Biochemist: An arginine on one of the target's helices, with a tryptophan from the binder lying against it, marks the site on this bacterial HxlR family transcriptional regulator. The binder is an 86-residue minibinder.

The target sequence is: MVSDKCPIEVSIEVLGGKWKPFILYYLLNGTKRFSELQRYIPSVSPKVLTQQLRDLEEDGIIVRHVYPIVPPKVEYSLTTYGESIRPVIDILFNWGTSHLELSRIESTCNHKLAKVK

The starting binder is: SPEDVPYTPEEKPRLFELEMKLWLYWNDADEIEDEMEKAEAAGGEGGERRLRELRRELRRTMRKIRRTSRKIQRVKARHARRAAAQ

Co-folded model of the target and the binder:
Amino acid sequence: MVSDKCPIEVSIEVLGGKWKPFILYYLLNGTKRFSELQRYIPSVSPKVLTQQLRDLEEDGIIVRHVYPIVPPKVEYSLTTYGESIRPVIDILFNWGTSHLELSRIESTCNHKLAKVK
Amino acid sequence: SPEDVPYTPEEKPRLFELEMKLWLYWNDADEIEDEMEKAEAAGGEGGERRLRELRRELRRTMRKIRRTSRKIQRVKARHARRAAAQ
């Protein structure tokens, strides 16, 4: 089967959305328990976080480890393939940082010009 | 081999739904365990009362996990028998 989708559209589907970049950002720093991810992203519901994690696992980006011991533990980590996303996340972070600085520089310049003068 | 025999159109969405529920229940159990760790660290009568509550909640969650796991196993067992008959 031949895909109708542009590679950029595929990237958005796999890595985009409200929560997936945040999840990946934290997982690049090592294995995380579900409860840790929830603490880092407190605004996401457990159901939505679970759905996002399942999507990433289905795409081969993360692996889930369930420890059915007492007390139970669930951990998530990047696959070898998933580690290839690091440059993408780094670029997103850097571009976002630059955009914030440009917005603040523009706002600061407006405030500086009005206030300093 | 069972991997070569597809699940039926009725089984596919059922299995997807059950596996999603199982993911949710295991994640719930992890969050309960995290809260138990915090309650143990806090200590005192408040921590002990919280631990009793969390243990009850964990038992309920583990029952859901067991029930859902059995449903998944039944679907997979029927599929495996069909595949072996091929």

Structural biologist: That is target R54, and the binder's first helix runs past it. Every structure and binding outcome here comes from computation rather than measurement.

Biochemist: What does the binder mutation W23A do?

Structural biologist: Predicted binding is weaker. W23 is that tryptophan, resting against target T50, L53, R54, E57 and R64. The alanine variant has no reliable pose, but a methyl group probably gives up that packing and offers nothing in exchange.

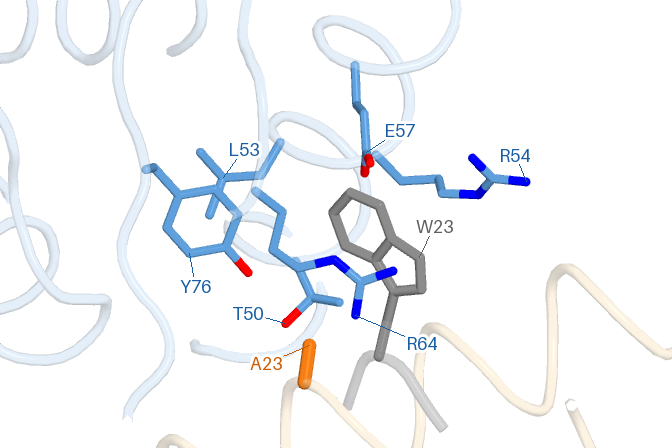
W23A beside target T50, R54 and R64, with the old side chain gray, the new one orange and target residues blue. In every panel, a dashed line is a polar contact in that particular model; only those that persist from model to model count as bonds in the text.

Biochemist: And M20D?

Structural biologist: It is a predicted loss. Binder M20, a turn earlier, lies against target T50, Q51 and R54. The variant cannot be placed with confidence; I infer that a short, charged side chain replaces flexible, nonpolar methionine poorly.

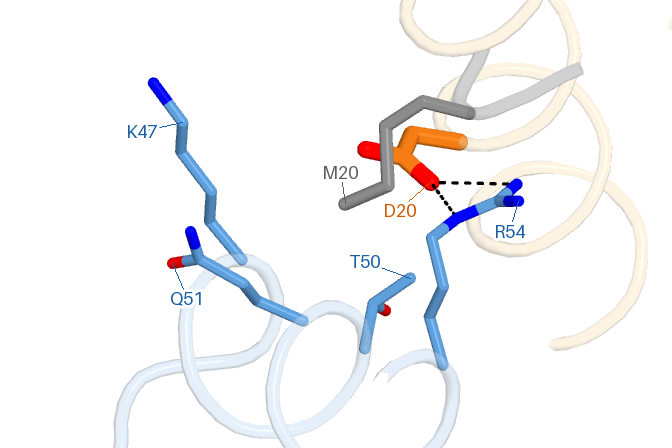
M20D with target K47, T50, Q51 and R54.

Biochemist: How does A29V fare?

Structural biologist: It weakens predicted binding. Binder A29 touches P72 in a target loop. Branched valine may crowd the proline or suit the helix less well, though there is no dependable structure to show either.

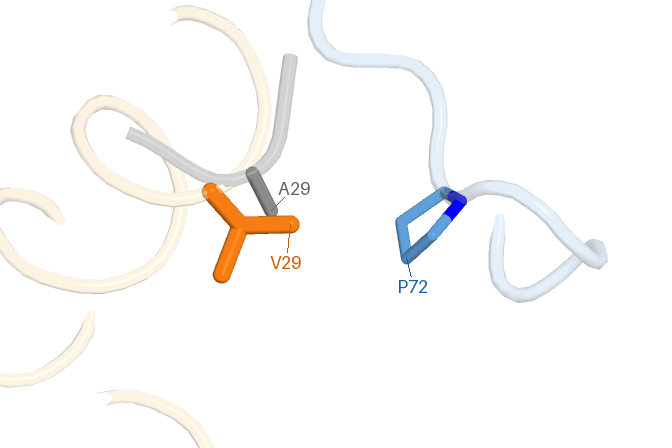
A29V next to target P72.

Biochemist: What about W23E?

Structural biologist: The prediction is a loss. Glutamate could in principle pair with target R54 or R64, but no convincing pose emerges. Negative charge alone apparently does not make up for the tryptophan's broad surface.

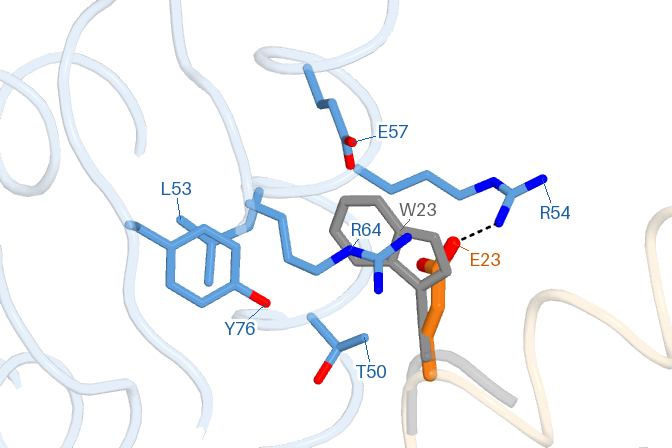
W23E among target T50, R54, E57 and R64.

Biochemist: And E31P?

Structural biologist: Predicted binding is weaker, so the starting design remains the parent, the one each variant is built on and compared with. Binder E31 leans on target F34 and S35. The variant's placement is uncertain, but proline lacks a backbone amide hydrogen and probably distorts the first helix.

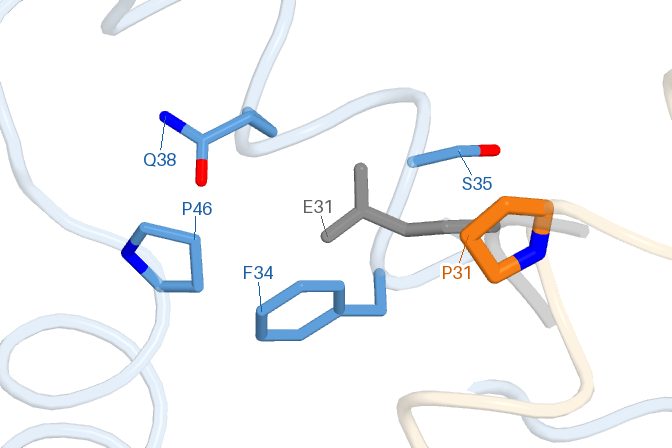
E31P with target F34, S35, Q38 and P46.

Biochemist: What happens with F16D?

Structural biologist: Predicted binding is stronger, and this variant becomes the parent. Binder F16, in the first helix, packs against target R54 and shares a backbone hydrogen bond with it. Aspartate keeps only the hydrogen bond, so the contacts do not explain the gain. An acid may suit the basic surroundings, or the ring may have been a liability.

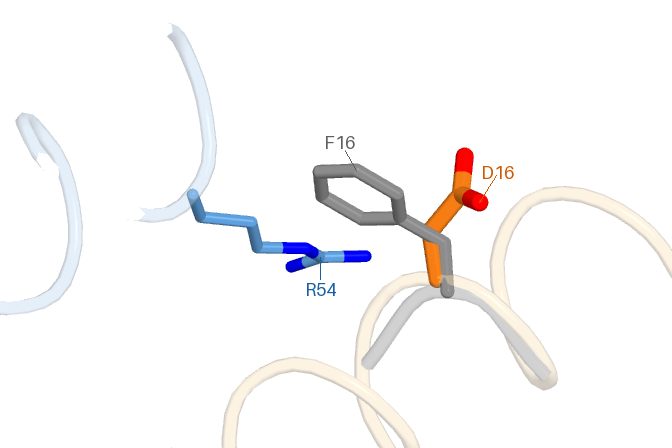
F16D beside target R54.

Biochemist: On that parent, what does M20Y give?

Structural biologist: A large predicted loss. Methionine can bend to fit target T50, Q51 and R54, whereas tyrosine carries a wide, rigid ring. Poor fit is a plausible cause, though the variant yields no trustworthy pose.

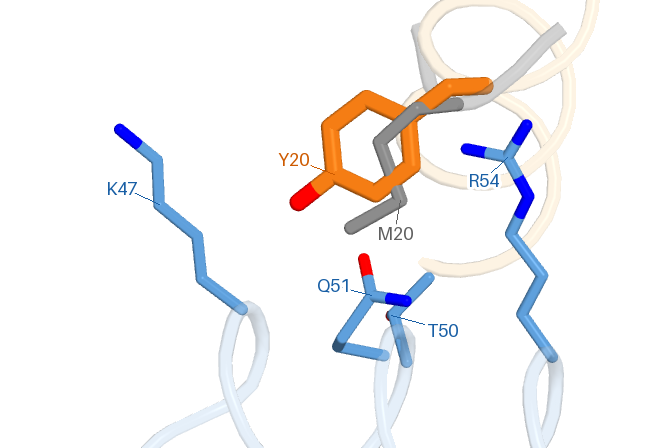
M20Y with target K47, T50, Q51 and R54.

Biochemist: How about N27I?

Structural biologist: Predicted binding is much weaker. Binder N27, midway along the contact face, touches target F34 and hydrogen bonds to T50 and Y76. The new arrangement is unresolved, but isoleucine's side chain cannot bond to those hydroxyls, which probably matters.

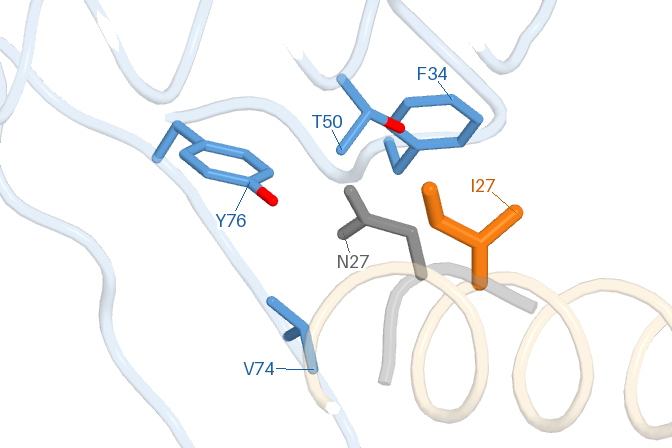
N27I among target F34, T50, V74 and Y76.

Biochemist: And W23I?

Structural biologist: Predicted binding falls sharply. Isoleucine still reaches target T50, R54 and R64, but misses L53, E57 and Y76, which the parent's tryptophan touches. Elsewhere, binder W26 leaves target P68, and binder D30 loses its packing with F34 and its bond to the V74 backbone. New contacts from binder L58 and M62 to target P71 and P72, respectively, apparently do not compensate.

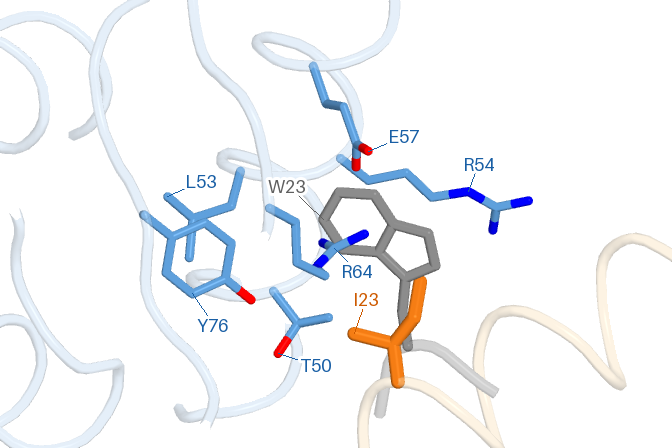
W23I with target T50, L53, R54, E57, R64 and Y76.

Biochemist: What does D16G do?

Structural biologist: Predicted binding is about the same, and the parent keeps D16. Glycine only grazes target R54, without the backbone hydrogen bond, and binder E31 loses contact with target Q38. This suggests that F16D owes more to removing phenylalanine than to adding charge.

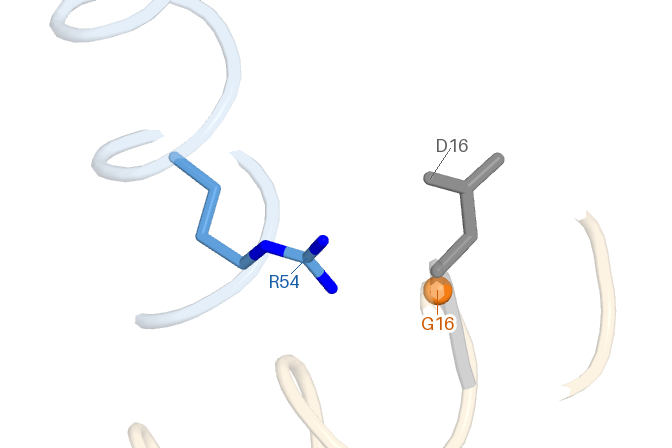
D16G next to target R54.

Biochemist: And M20D, now with F16D present?

Structural biologist: Here the predicted loss is large, again with no credible pose. On both parents, an acid seems unable to replace methionine's packing against target T50, Q51 and R54, even with that arginine nearby.

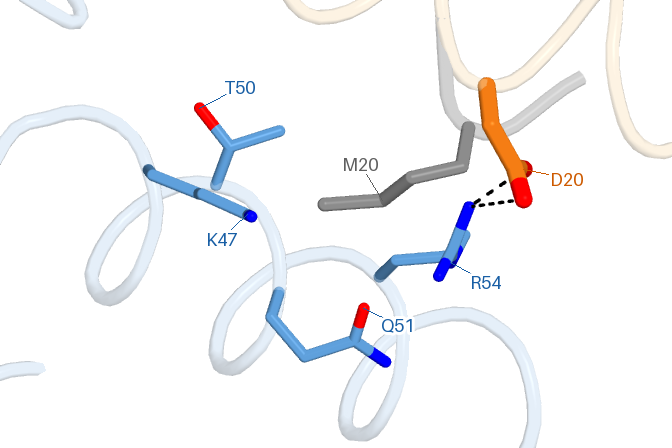
M20D beside target K47, T50, Q51 and R54.

Biochemist: What comes of W23D?

Structural biologist: A predicted gain, making F16D+W23D the parent. Aspartate gives up much of the ring's packing but stays against target R54 and R64, forming salt bridges to both and a backbone hydrogen bond with R64. Binder N27 gains a hydrogen bond to R64, binder D30 meets target K73, and the backbone bond with R54 passes from binder D16 to E19.

Those salt bridges plausibly repay the lost surface, as alanine and isoleucine cannot. Glutamate's extra length may misplace its charge, although W23E has a different parent, so that comparison is imperfect.

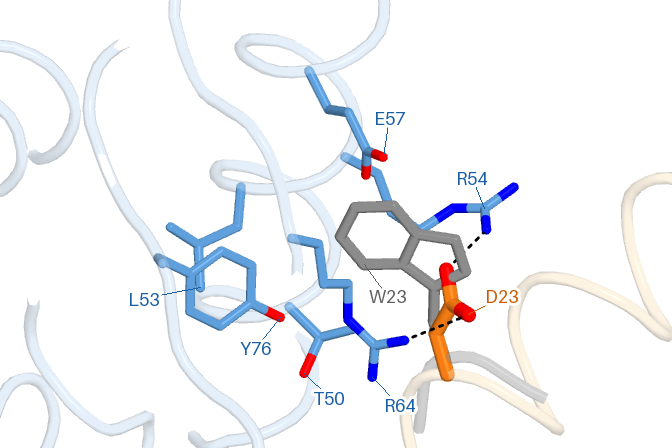
W23D among target T50, R54, E57 and R64.

Biochemist: How does L58Y compare?

Structural biologist: Its predicted binding is far weaker. Binder L58 reaches from the second helix to target P72. Tyrosine may be too bulky there or disturb the binder's own packing; without a reliable pose, both are conjecture.

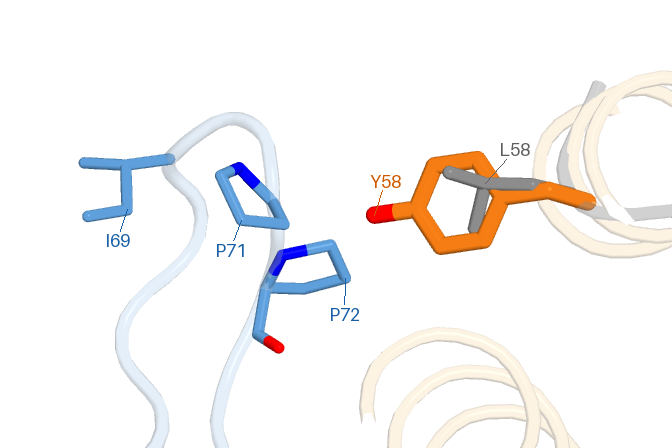
L58Y laid onto the parent's pose, with target I69, P71 and P72.

Biochemist: And E33S?

Structural biologist: Predicted binding is much stronger, and the mutation joins the parent. Binder E33, in the first helix, rests on target P71. Serine keeps that contact and adds a hydrogen bond to the backbone of P72, while binder A29 eases away from P72. A small hydroxyl side chain seems to suit this loop better than a long acid.

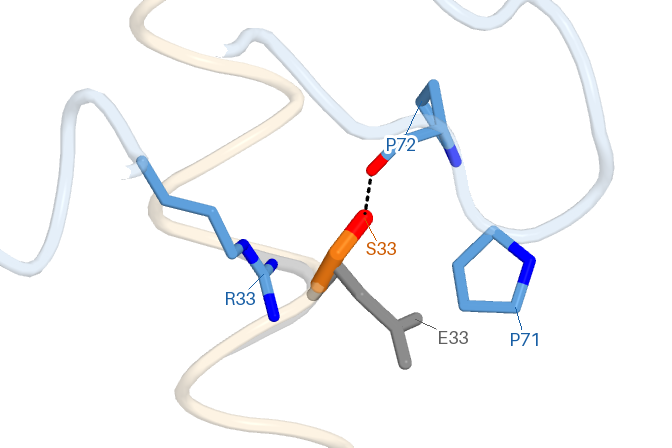
E33S with target R33, P71 and P72.

Biochemist: What about D30T?

Structural biologist: That brings a large predicted loss. Binder D30 forms a salt bridge with target R33, hydrogen bonds to S35 and the backbones of S35 and V74, and nestles against F34 and K73. The variant has no dependable placement. Neutral, branched threonine probably cannot sustain a network built around a carboxylate.

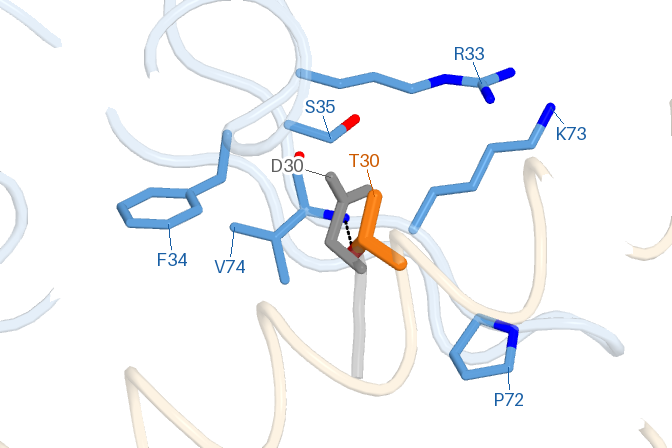
D30T among target R33, F34, S35, K73 and V74.

Biochemist: And A29F?

Structural biologist: Predicted binding is much weaker, so alanine stays. The parent's A29 hardly reaches target P72. Phenylalanine does pack there, but binder L58 loses P72 and binder L24 loses target K47. Together with A29V, this suggests that extra bulk here upsets how the binder sits.

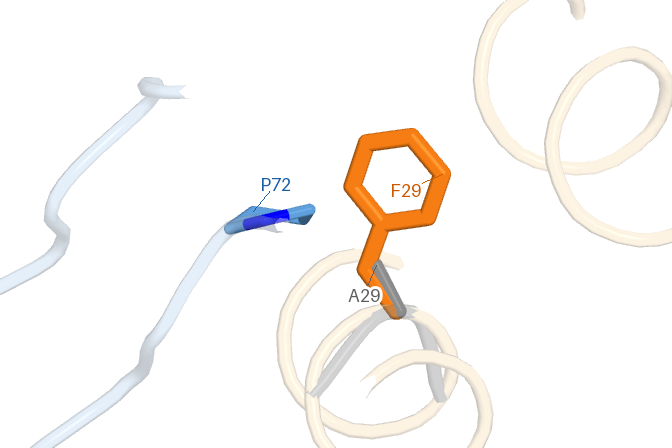
A29F beside target P72.

Biochemist: Which design ranks best overall?

Structural biologist: F16D+W23D+E33S, with a confidently modelled interface and far stronger predicted binding than the start.

Its sequence is: SPEDVPYTPEEKPRLDELEMKLDLYWNDADEISDEMEKAEAAGGEGGERRLRELRRELRRTMRKIRRTSRKIQRVKARHARRAAAQ

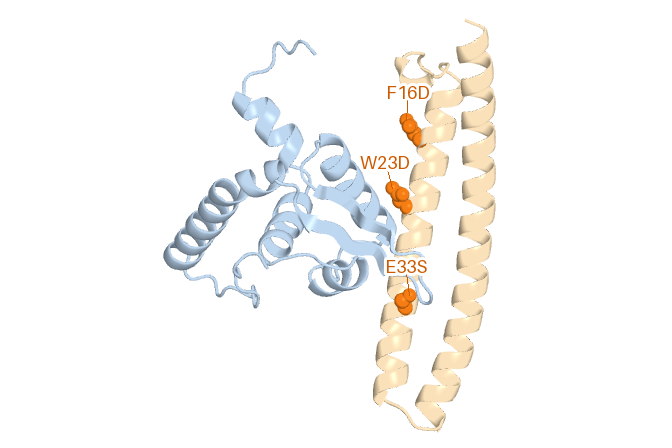
The whole final complex, with the target pale blue, the binder pale orange and side chains that differ from the start as orange spheres.

Biochemist: So what does this target want from a binder?

Structural biologist: The predictions favor a helix with short, well-placed polar side chains. Binder D23 pairs with target R54 and R64, N27 bonds to target T50, R64 and Y76, D30 engages target R33 and S35, and S33 meets the backbone of target P72. Binder D34 and E37 add salt bridges to target R39 and R33, respectively, though no variant tests them.

Around these, the predictions favor flexible methionine at binder position 20, small alanine at 29 and leucine at 58, with aspartate or glycine over phenylalanine at 16. They disfavor proline at 31, the aromatic replacements at 20, 29 and 58, and branched substitutes for N27 or D30. Nor does an acid help merely by being near an arginine: aspartate at 20 and glutamate at 23 are predicted losses, so position and reach appear to matter along with charge.